# Interface variants of an antibody Fv designed against a HicA family toxin

The target was a bacterial HicA family toxin from a type II toxin-antitoxin system. Its site comprised the N-terminal loop, parts of neighbouring strands, and a helix with the loop leading into it.

Target sequence: MPKNIPSLKPKELIKLLEQAGCTFHREGKGDHCLYTREVDGKRRVVPIYMGAREMSPGYVLRIFRQFGFTDEEVESLLS

Starting Fv: VH: QVQLVQSGAEVKKPGASVKVSCKAFGYTSTIYQMHWVRQAPGQGLEWVGWIDIDDGDTNYAQKFQGRVTMTRDTSISTAYMELSRLRSDDTAVYYCARNVFGTDYLAIWGQGTMVTVSS VL: DIQMTQSPSSVSASVGDRVTIACRASESISIILNWYQQRPGKAPQLLIYAAKYLQSGVPSRFSGSGSGTDFTLTINSLQPEDFATYYCQQSYNTPWTFGGGTKLEIK

Computed backbone of the complex, before any changes:
Amino acid sequence: MPKNIPSLKPKELIKLLEQAGCTFHREGKGDHCLYTREVDGKRRVVPIYMGAREMSPGYVLRIFRQFGFTDEEVESLLS
Amino acid sequence: QVQLVQSGAEVKKPGASVKVSCKAFGYTSTIYQMHWVRQAPGQGLEWVGWIDIDDGDTNYAQKFQGRVTMTRDTSISTAYMELSRLRSDDTAVYYCARNVFGTDYLAIWGQGTMVTVSS
Amino acid sequence: DIQMTQSPSSVSASVGDRVTIACRASESISIILNWYQQRPGKAPQLLIYAAKYLQSGVPSRFSGSGSGTDFTLTINSLQPEDFATYYCQQSYNTPWTFGGGTKLEIK
Repeated sequence: MPKNIPSLKPKELIKLLEQAGCTFHREGKGDHCLYTREVDGKRRVVPIYMGAREMSPGYVLRIFRQFGFTDEEVESLLS
Repeated sequence: QVQLVQSGAEVKKPGASVKVSCKAFGYTSTIYQMHWVRQAPGQGLEWVGWIDIDDGDTNYAQKFQGRVTMTRDTSISTAYMELSRLRSDDTAVYYCARNVFGTDYLAIWGQGTMVTVSS
Repeated sequence: DIQMTQSPSSVSASVGDRVTIACRASESISIILNWYQQRPGKAPQLLIYAAKYLQSGVPSRFSGSGSGTDFTLTINSLQPEDFATYYCQQSYNTPWTFGGGTKLEIK
């Protein structure tokens, strides 16, 4: 269980996602970029809104979960 | 600057359905979830569910599964909640509420719609 | 489902008092807890998100703390406009759930 989840700017979140094995897929509509992750043969595609000033800790957690990271993996990535 | 304006009060008989609307003003992005939260007279807040405005996907609290339907029409910036097979204990103020970009909290609330179910 | 328990259910206090409201989650929710204020006859308003961060426009006399299962909302130097019911709410897992509320009354 992550005890301390940071607020992150979009570029900070993307850096962590890339370090965790997520890759840029394409630009989406508006200020969105699509990132992907493959794990256990499943491909996850998640839109990241680049126009946000700062993303709340709960939103950050939701994004990692959409990529299929477990709460334990998220704790390791954010420490 | 973003405002949510809900449809007017409703009086219904048991067994009927009600459809409440929630129109968004001042912003055109569809990247958010619209939540519905109800409050019976003198009682606390109860989450009914959400609809993702972008893709239309829904998530309902188990208590309402099978009786609630949430929809949206992005061309007029309006979300709807329909509750069927009404009972007297569905009498409540129904709020729409939404997040702001990149957040998971309900920063913007409608004024509420009173739904009264009585015979 | 994650149950949220608030205490006390009501409190009477005087202007200038310090008030503390507790919220407990039935399982760990990390810091993913929000506080709302609801004045009589009005929609709720967000006060605090992620346990401790003040929403824009919220007076600094409000503060929040906690992580895991135990959280508090503190009002330092209570003002007349703080007459309201306060709700905690978790957004860690669906269904989102609220505490039962704490009604703050002035003596």

All structures and binding effects described here were computed, and none was measured. Numbering is sequential along each chain, and binder residues are labelled VH or VL. Each mutant was built on, and compared with, the best design so far, termed the incumbent.

## The VH loops and VL CDR3

Against the target, VH Ile31→Ser with VH Gly102→Ala made for an essentially unchanged binder in the prediction. VH Ser31 hydrogen-bonded to target His32, against which the isoleucine had rested. VH Ala102 kept the backbone hydrogen bonds to target Ser56 and added packing against target Met55 and Tyr59. The new contacts brought no evident net benefit, and neither edit was kept.

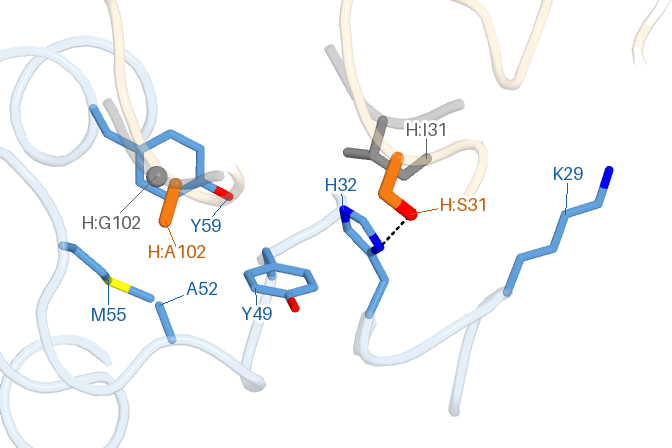
VH Gly102→Ala and VH Ile31→Ser, with old side chains in gray, new ones in orange, and target residues, including His32, Met55 and Tyr59, in blue. Each close-up shows one of several predicted models, with close polar atoms joined by dashes; only those that persist from model to model count as bonds in the text.

After VH Gln33→Tyr, modelled binding moved sharply downward relative to the incumbent. The glutamine had hydrogen-bonded to target Arg62, whereas the mutant could not be placed reliably. A flexible amide can orient itself to accept a bond from arginine, which a bulky, rigid ring probably could not do here.

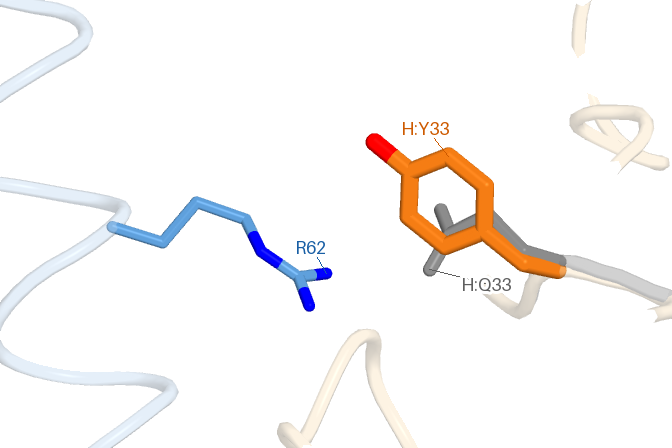
VH Gln33→Tyr beside target Arg62, overlaid on the incumbent's pose.

The mutant combining VH Thr103→Ser and VL Tyr92→Lys was expected to bind far less tightly than the incumbent. VH Thr103 had lain against target Ser56. VL Tyr92 had packed against target Met1, Leu61 and Arg65 and hydrogen-bonded to Arg65 and Asp71. No dependable pose emerged. A lysine beside an arginine and hydrophobic side chains was a plausible liability, although the serine may have contributed.

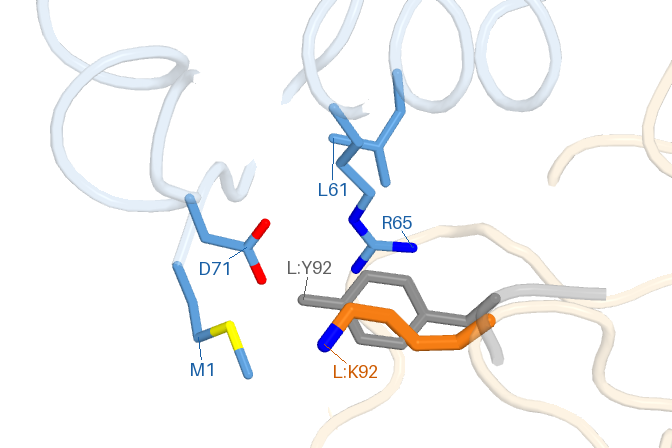
VL Tyr92→Lys on the incumbent's pose, with target Met1, Leu61, Arg65 and Asp71.

For VH Gly102→Arg with VH Thr103→Val, the computed verdict was greatly reduced binding. Both original residues had met target Ser56, the glycine through backbone hydrogen bonds, and the mutant's placement was uncertain. Such a close main-chain approach may have left room for a methyl group, as with alanine, but not for arginine.

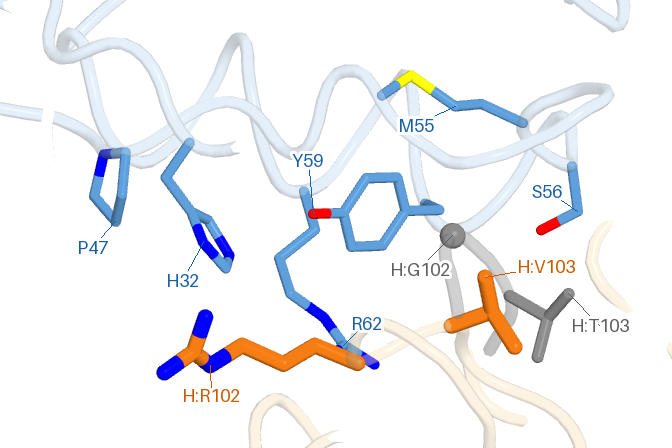
VH Gly102→Arg and VH Thr103→Val on the incumbent's pose, near target Met55, Ser56, Tyr59 and Arg62.

Set against the incumbent, the VH Phe101→Pro mutant was predicted to bind more tightly, and it became the new incumbent. Both side chains packed against target Tyr49, so the contacts did not explain the gain. Proline restricts the backbone and may have steadied the loop ahead of the residues bonded to target Ser56.

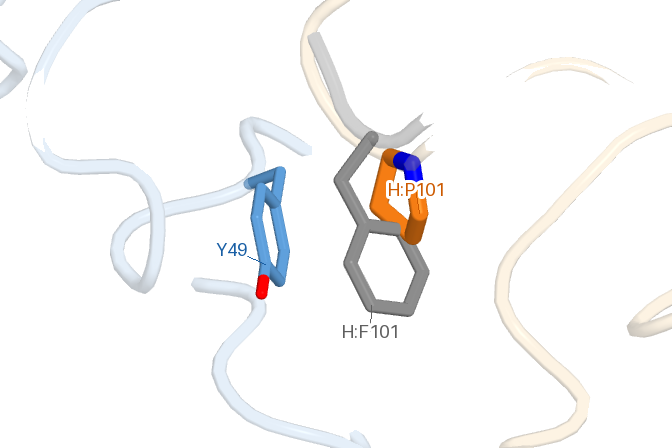
VH Phe101→Pro beside target Tyr49.

The outcome of VH Ile31→Asp with VH Gly102→Asp was a large loss in predicted engagement. VH Ile31 had contacted target His32, and VH Gly102 had paired with the backbone of target Ser56. The mutant lacked a credible pose. Burying a carboxylate is costly, and either aspartate could have incurred that penalty.

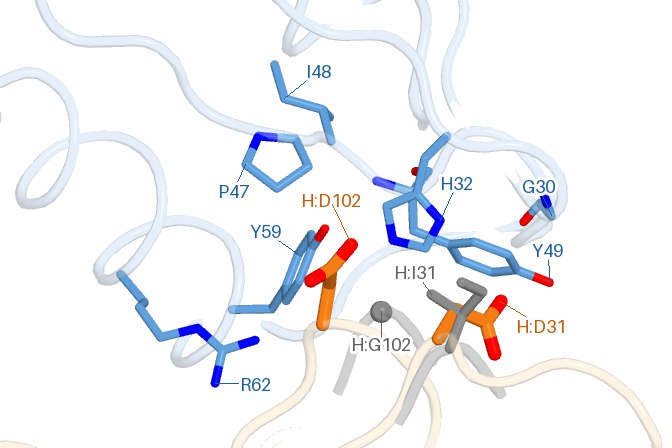
VH Gly102→Asp and VH Ile31→Asp on the incumbent's pose, near target His32, Pro47, Tyr49 and Tyr59.

## The CDR1 loops and their surroundings

VH Asp57→Asn with VL Ser30→Thr made for a better predicted binder, and both edits were carried forward. VL Ser30 had hydrogen-bonded to the backbone of target Pro2, whereas threonine, with its extra methyl, packed against target Lys3 and Ile5. VH residue 57 made no persistent contact in either form. The new packing may have helped, but the edits were not tested apart.

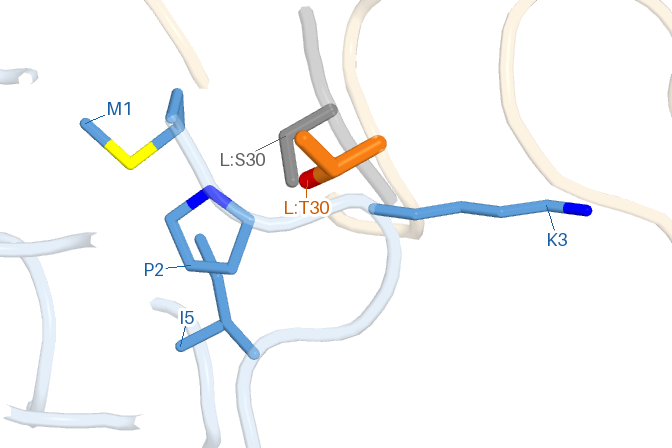
VL Ser30→Thr with target Met1, Pro2, Lys3 and Ile5.

After VL Ile31→Val with VL Tyr92→Ile, modelled binding moved neither appreciably up nor down, and the incumbent stood. VL Val31 still met target Pro57. VL Ile92 reproduced what the tyrosine did in this incumbent, packing against target Met1 and Leu61 and bonding to Arg65 through its backbone, so the aromatic ring appeared dispensable. Elsewhere, VL Thr30 and VL Ile32 lost contact with target Ile5, and VL Tyr49 with target Ser56.

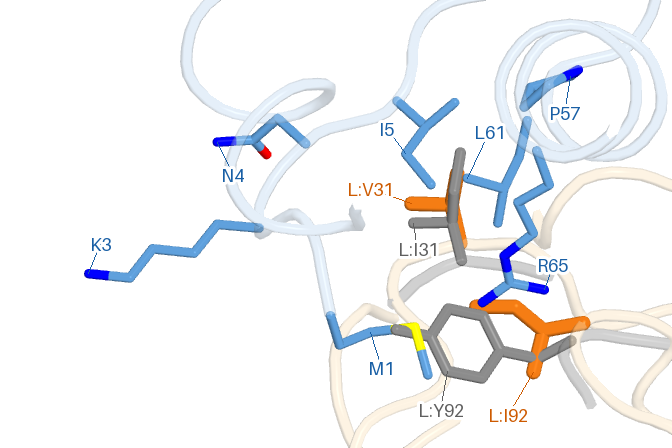
VL Tyr92→Ile and VL Ile31→Val near target Met1, Pro57, Leu61 and Arg65.

The VH Pro101→Phe mutant, a reversion, was expected to bind less tightly than the incumbent. Phenylalanine reached target His32 as well as Tyr49, and VL Thr30 gained contact with target Met1. That added contacts accompanied a poorer result supported the inference that proline acted through loop shape. The proline was retained.

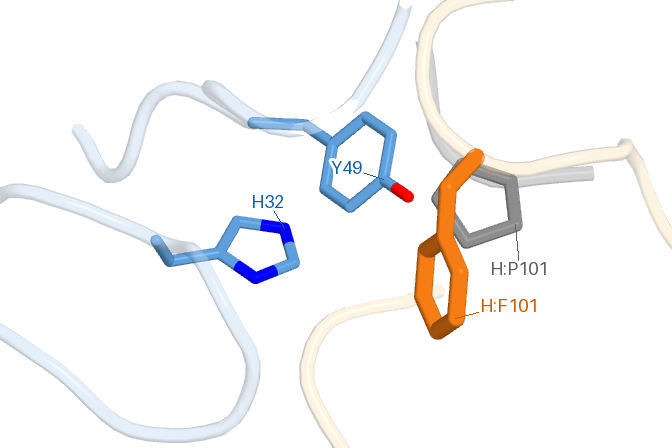
VH Pro101→Phe with target His32 and Tyr49.

For VH Ile31→Asp with VL Ile32→Ala, the computed verdict was severely reduced binding. VH Ile31 had rested against target His32 and Pro47, while VL Ile32 had spanned target Ile5, Pro57 and Gly58. The complex could not be modelled with confidence. Alanine was probably too short to cover that patch, but the aspartate, shared with an earlier heavy loss, was also suspect.

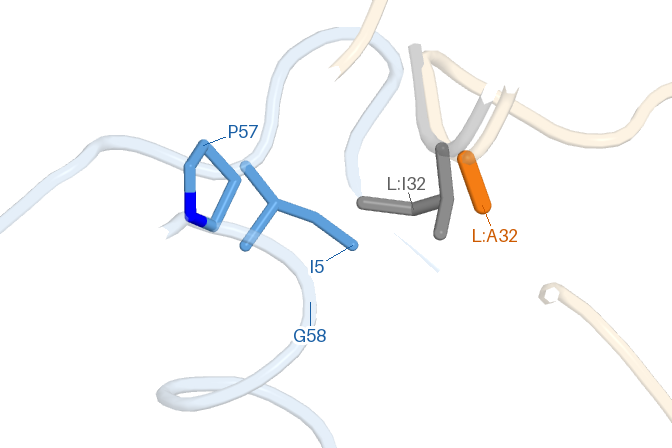
VL Ile32→Ala on the incumbent's pose, with target Ile5, Pro57 and Gly58.

## Around target Ser56

The outcome of VH Asp104→Glu with VL Asn93→Tyr was a steep loss in predicted engagement. VH Asp104 had bonded to target Ser56 through both backbone and side chain while lying against Gly58, and VL Asn93 had bonded to target Arg65. No reliable arrangement was found. Glutamate preserved the charge but may have overreached, and tyrosine may have been too large to replace the amide.

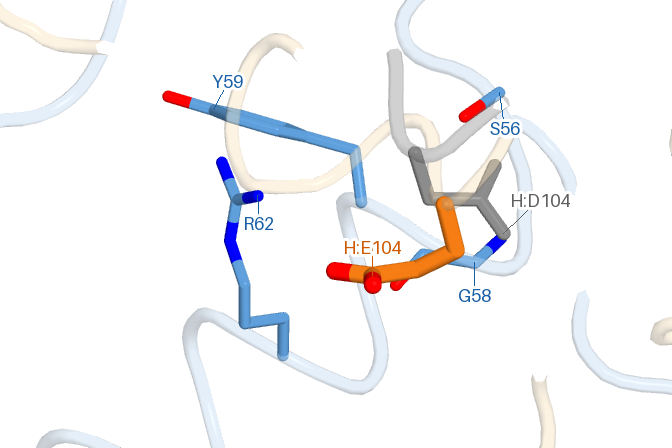
VH Asp104→Glu on the incumbent's pose, with target Ser56, Gly58, Tyr59 and Arg62.

VH Tyr27→Leu with VH Asp104→Lys made for a far worse predicted binder. VH Tyr27 had only grazed target His32, whereas VH Asp104 had held target Ser56. The mutant's pose was unresolved, but the lysine seemed the likelier cause, since it replaced a hydrogen-bond acceptor with a positive charge near target Arg62.

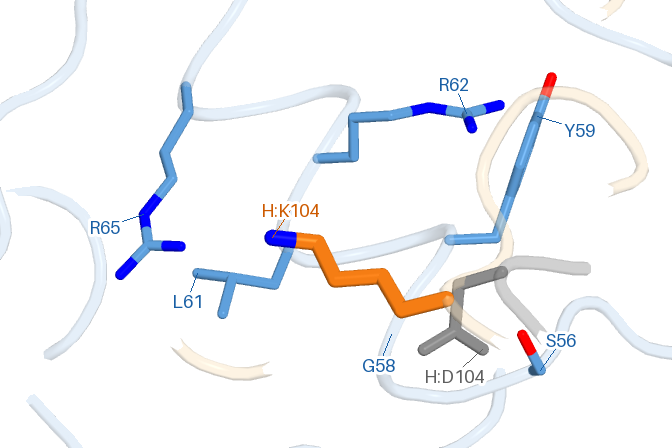
VH Asp104→Lys on the incumbent's pose, near target Ser56, Gly58, Arg62 and Arg65.

After VH Gly102→Phe with VL Tyr49→Leu, modelled binding moved far downward. Both original residues had engaged target Ser56, the glycine by backbone pairing and the framework tyrosine by packing. The mutant's contacts could not be trusted. Crowding at VH position 102 would fit the arginine and aspartate results, although losing the VL ring may also have mattered.

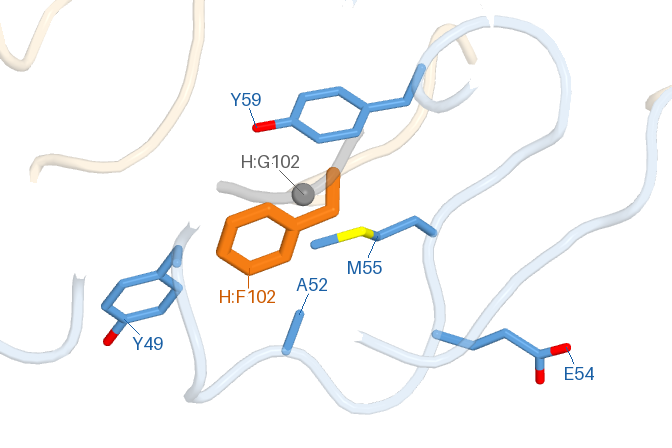
VH Gly102→Phe near target Tyr49, Met55 and Tyr59.

The mutant carrying VH Thr103→Val and VL Ile31→Thr was expected to bind less tightly than the incumbent, and it adopted a different pose. VH Thr103 had only brushed target Ser56, Tyr59 and Arg62, whereas valine packed against target Tyr49. VL residue 31 exchanged its packing against target Pro57 for a marginal contact with Glu54. Threonine may have suited the proline surface less well than isoleucine or valine, but either edit could have shifted the pose.

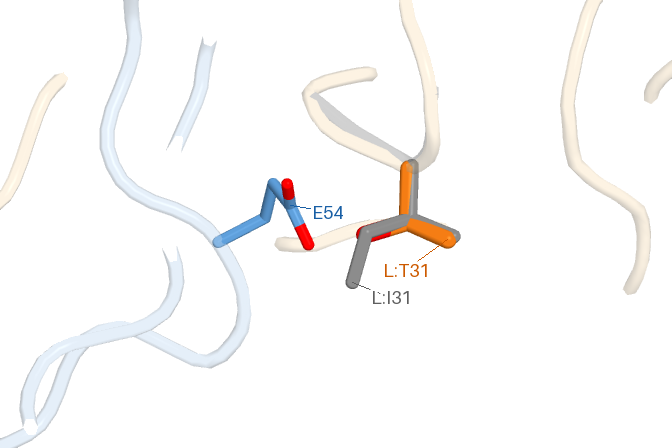
VL Ile31→Thr near target Glu54, with the incumbent overlaid on the mutant's pose.

## The rim and the CDR3 loops

Compared with the incumbent, the mutant with VH Asp55→Ser and VH Ala107→Gly was predicted to bind more tightly, and both edits were kept. Neither position touched the target consistently, before or after. Elsewhere, VH Thr103 settled against target Ser56, and VL Thr30 lost its packing against target Ile5. The benefit was presumably indirect, and the contacts did not establish its source.

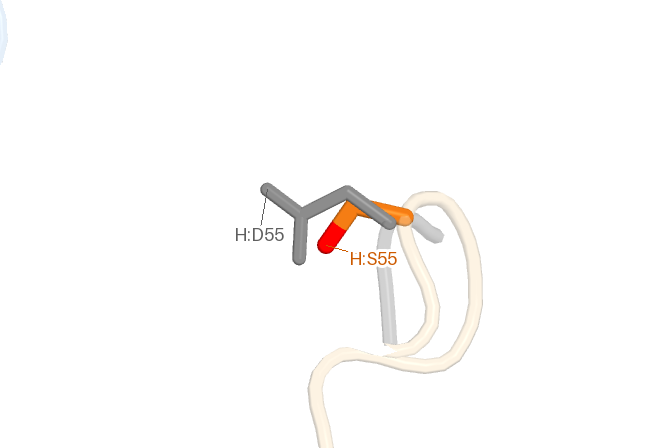
VH Asp55→Ser, with no target residue close enough to be drawn.

The outcome of VH Ser29→Met with VL Thr30→Arg was a major loss in predicted engagement. VH Ser29 had skimmed target Lys29, Gly30 and His32, and VL Thr30 had lightly touched target Met1, Pro2, Lys3 and Ile5. No convincing pose remained. Either long side chain may have crowded the rim, and arginine also brought positive charge near target Lys3.

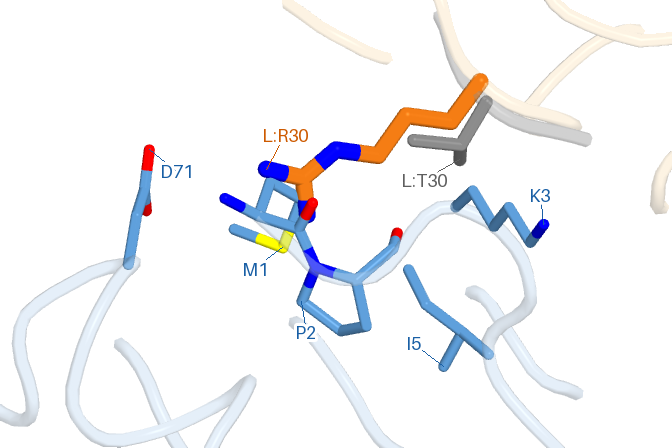
VL Thr30→Arg on the incumbent's pose, near target Met1, Pro2, Lys3 and Ile5.

VH Asp104→Gly with VL Ile31→Gln made for a much poorer predicted binder. Glycine removed the side chain that had bonded to target Ser56, and glutamine put a polar amide where isoleucine had covered target Pro57. With the mutant's placement in doubt, either change could have been responsible.

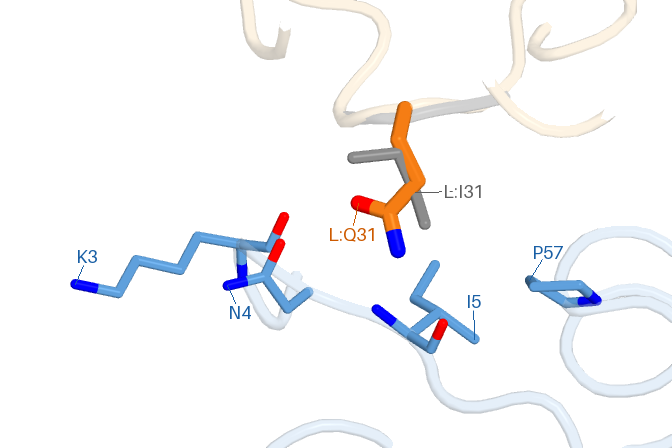
VL Ile31→Gln on the incumbent's pose, with target Lys3, Asn4, Ile5 and Pro57.

After VH Thr103→Tyr with VL Tyr92→Asp, modelled binding fell steeply. VH Thr103 had sat against target Ser56 and VL Tyr92 against target Met1 and Leu61, but the mutant had no well-defined pose. The new ring may have been too bulky. Aspartate, like lysine earlier, probably suited the hydrophobic partners of VL position 92 less well than tyrosine or isoleucine.

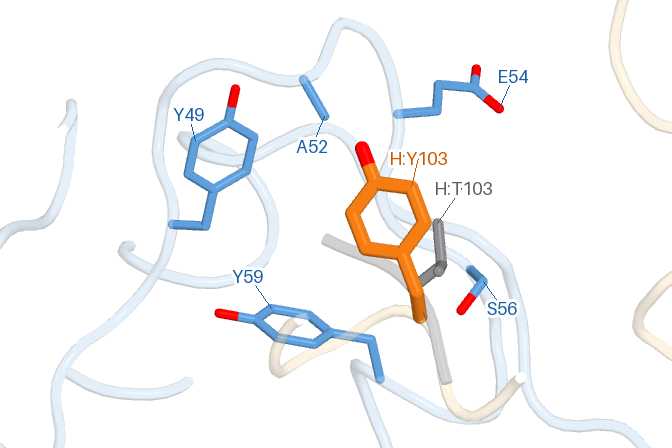
VH Thr103→Tyr on the incumbent's pose, near target Tyr49, Glu54, Ser56 and Tyr59.

## The interface as a whole

The best design carried VH Asp55→Ser, VH Asp57→Asn, VH Phe101→Pro, VH Ala107→Gly and VL Ser30→Thr. It was predicted to bind far better than the starting Fv, and its interface was modelled with confidence.

Best design: VH: QVQLVQSGAEVKKPGASVKVSCKAFGYTSTIYQMHWVRQAPGQGLEWVGWIDIDSGNTNYAQKFQGRVTMTRDTSISTAYMELSRLRSDDTAVYYCARNVPGTDYLGIWGQGTMVTVSS VL: DIQMTQSPSSVSASVGDRVTIACRASESITIILNWYQQRPGKAPQLLIYAAKYLQSGVPSRFSGSGSGTDFTLTINSLQPEDFATYYCQQSYNTPWTFGGGTKLEIK

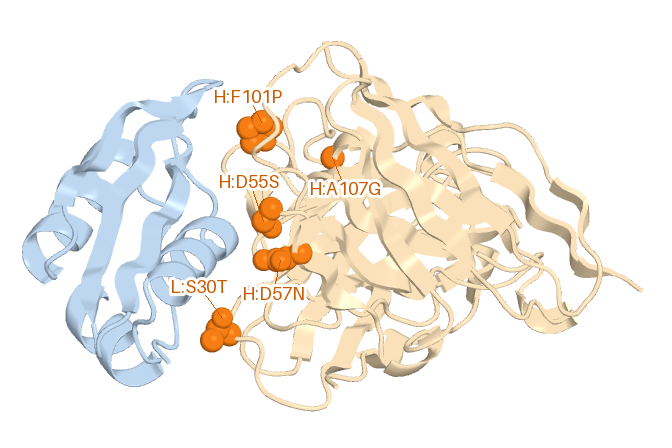
The whole final complex, with the target in pale blue, the binder in pale orange, and side chains that differ from the start as orange spheres.

The predictions favored a compact VH CDR3 held against target Ser56. This meant proline over phenylalanine at VH 101 beside target Tyr49, glycine or alanine at VH 102 for backbone pairing, threonine at VH 103, and a hydrogen-bonding aspartate at VH 104.

Around this centre they favored hydrophobic packing: isoleucine or valine at VL 31 against target Pro57, VL Ile32 across target Ile5, Pro57 and Gly58, and tyrosine or isoleucine at VL 92 against target Met1 and Leu61. VL Tyr49 and VL Ala50 added cover for target Ser56 and Pro57, and VH 31 accepted isoleucine or serine beside target His32. Neutral amides served the arginines, with VH Gln33 bonding to target Arg62, alongside packing by VH Trp50, and VL Asn93 bonding to target Arg65.

The predictions disfavored tyrosine at VH 33. On the less certain evidence of paired edits, they also argued against bulk or charge at VH 102, replacement of VH Asp104, aspartate at VH 31, charge at VL 92, polar residues at VL 31, truncation of VL Ile32, and long side chains at VH 29 or VL 30.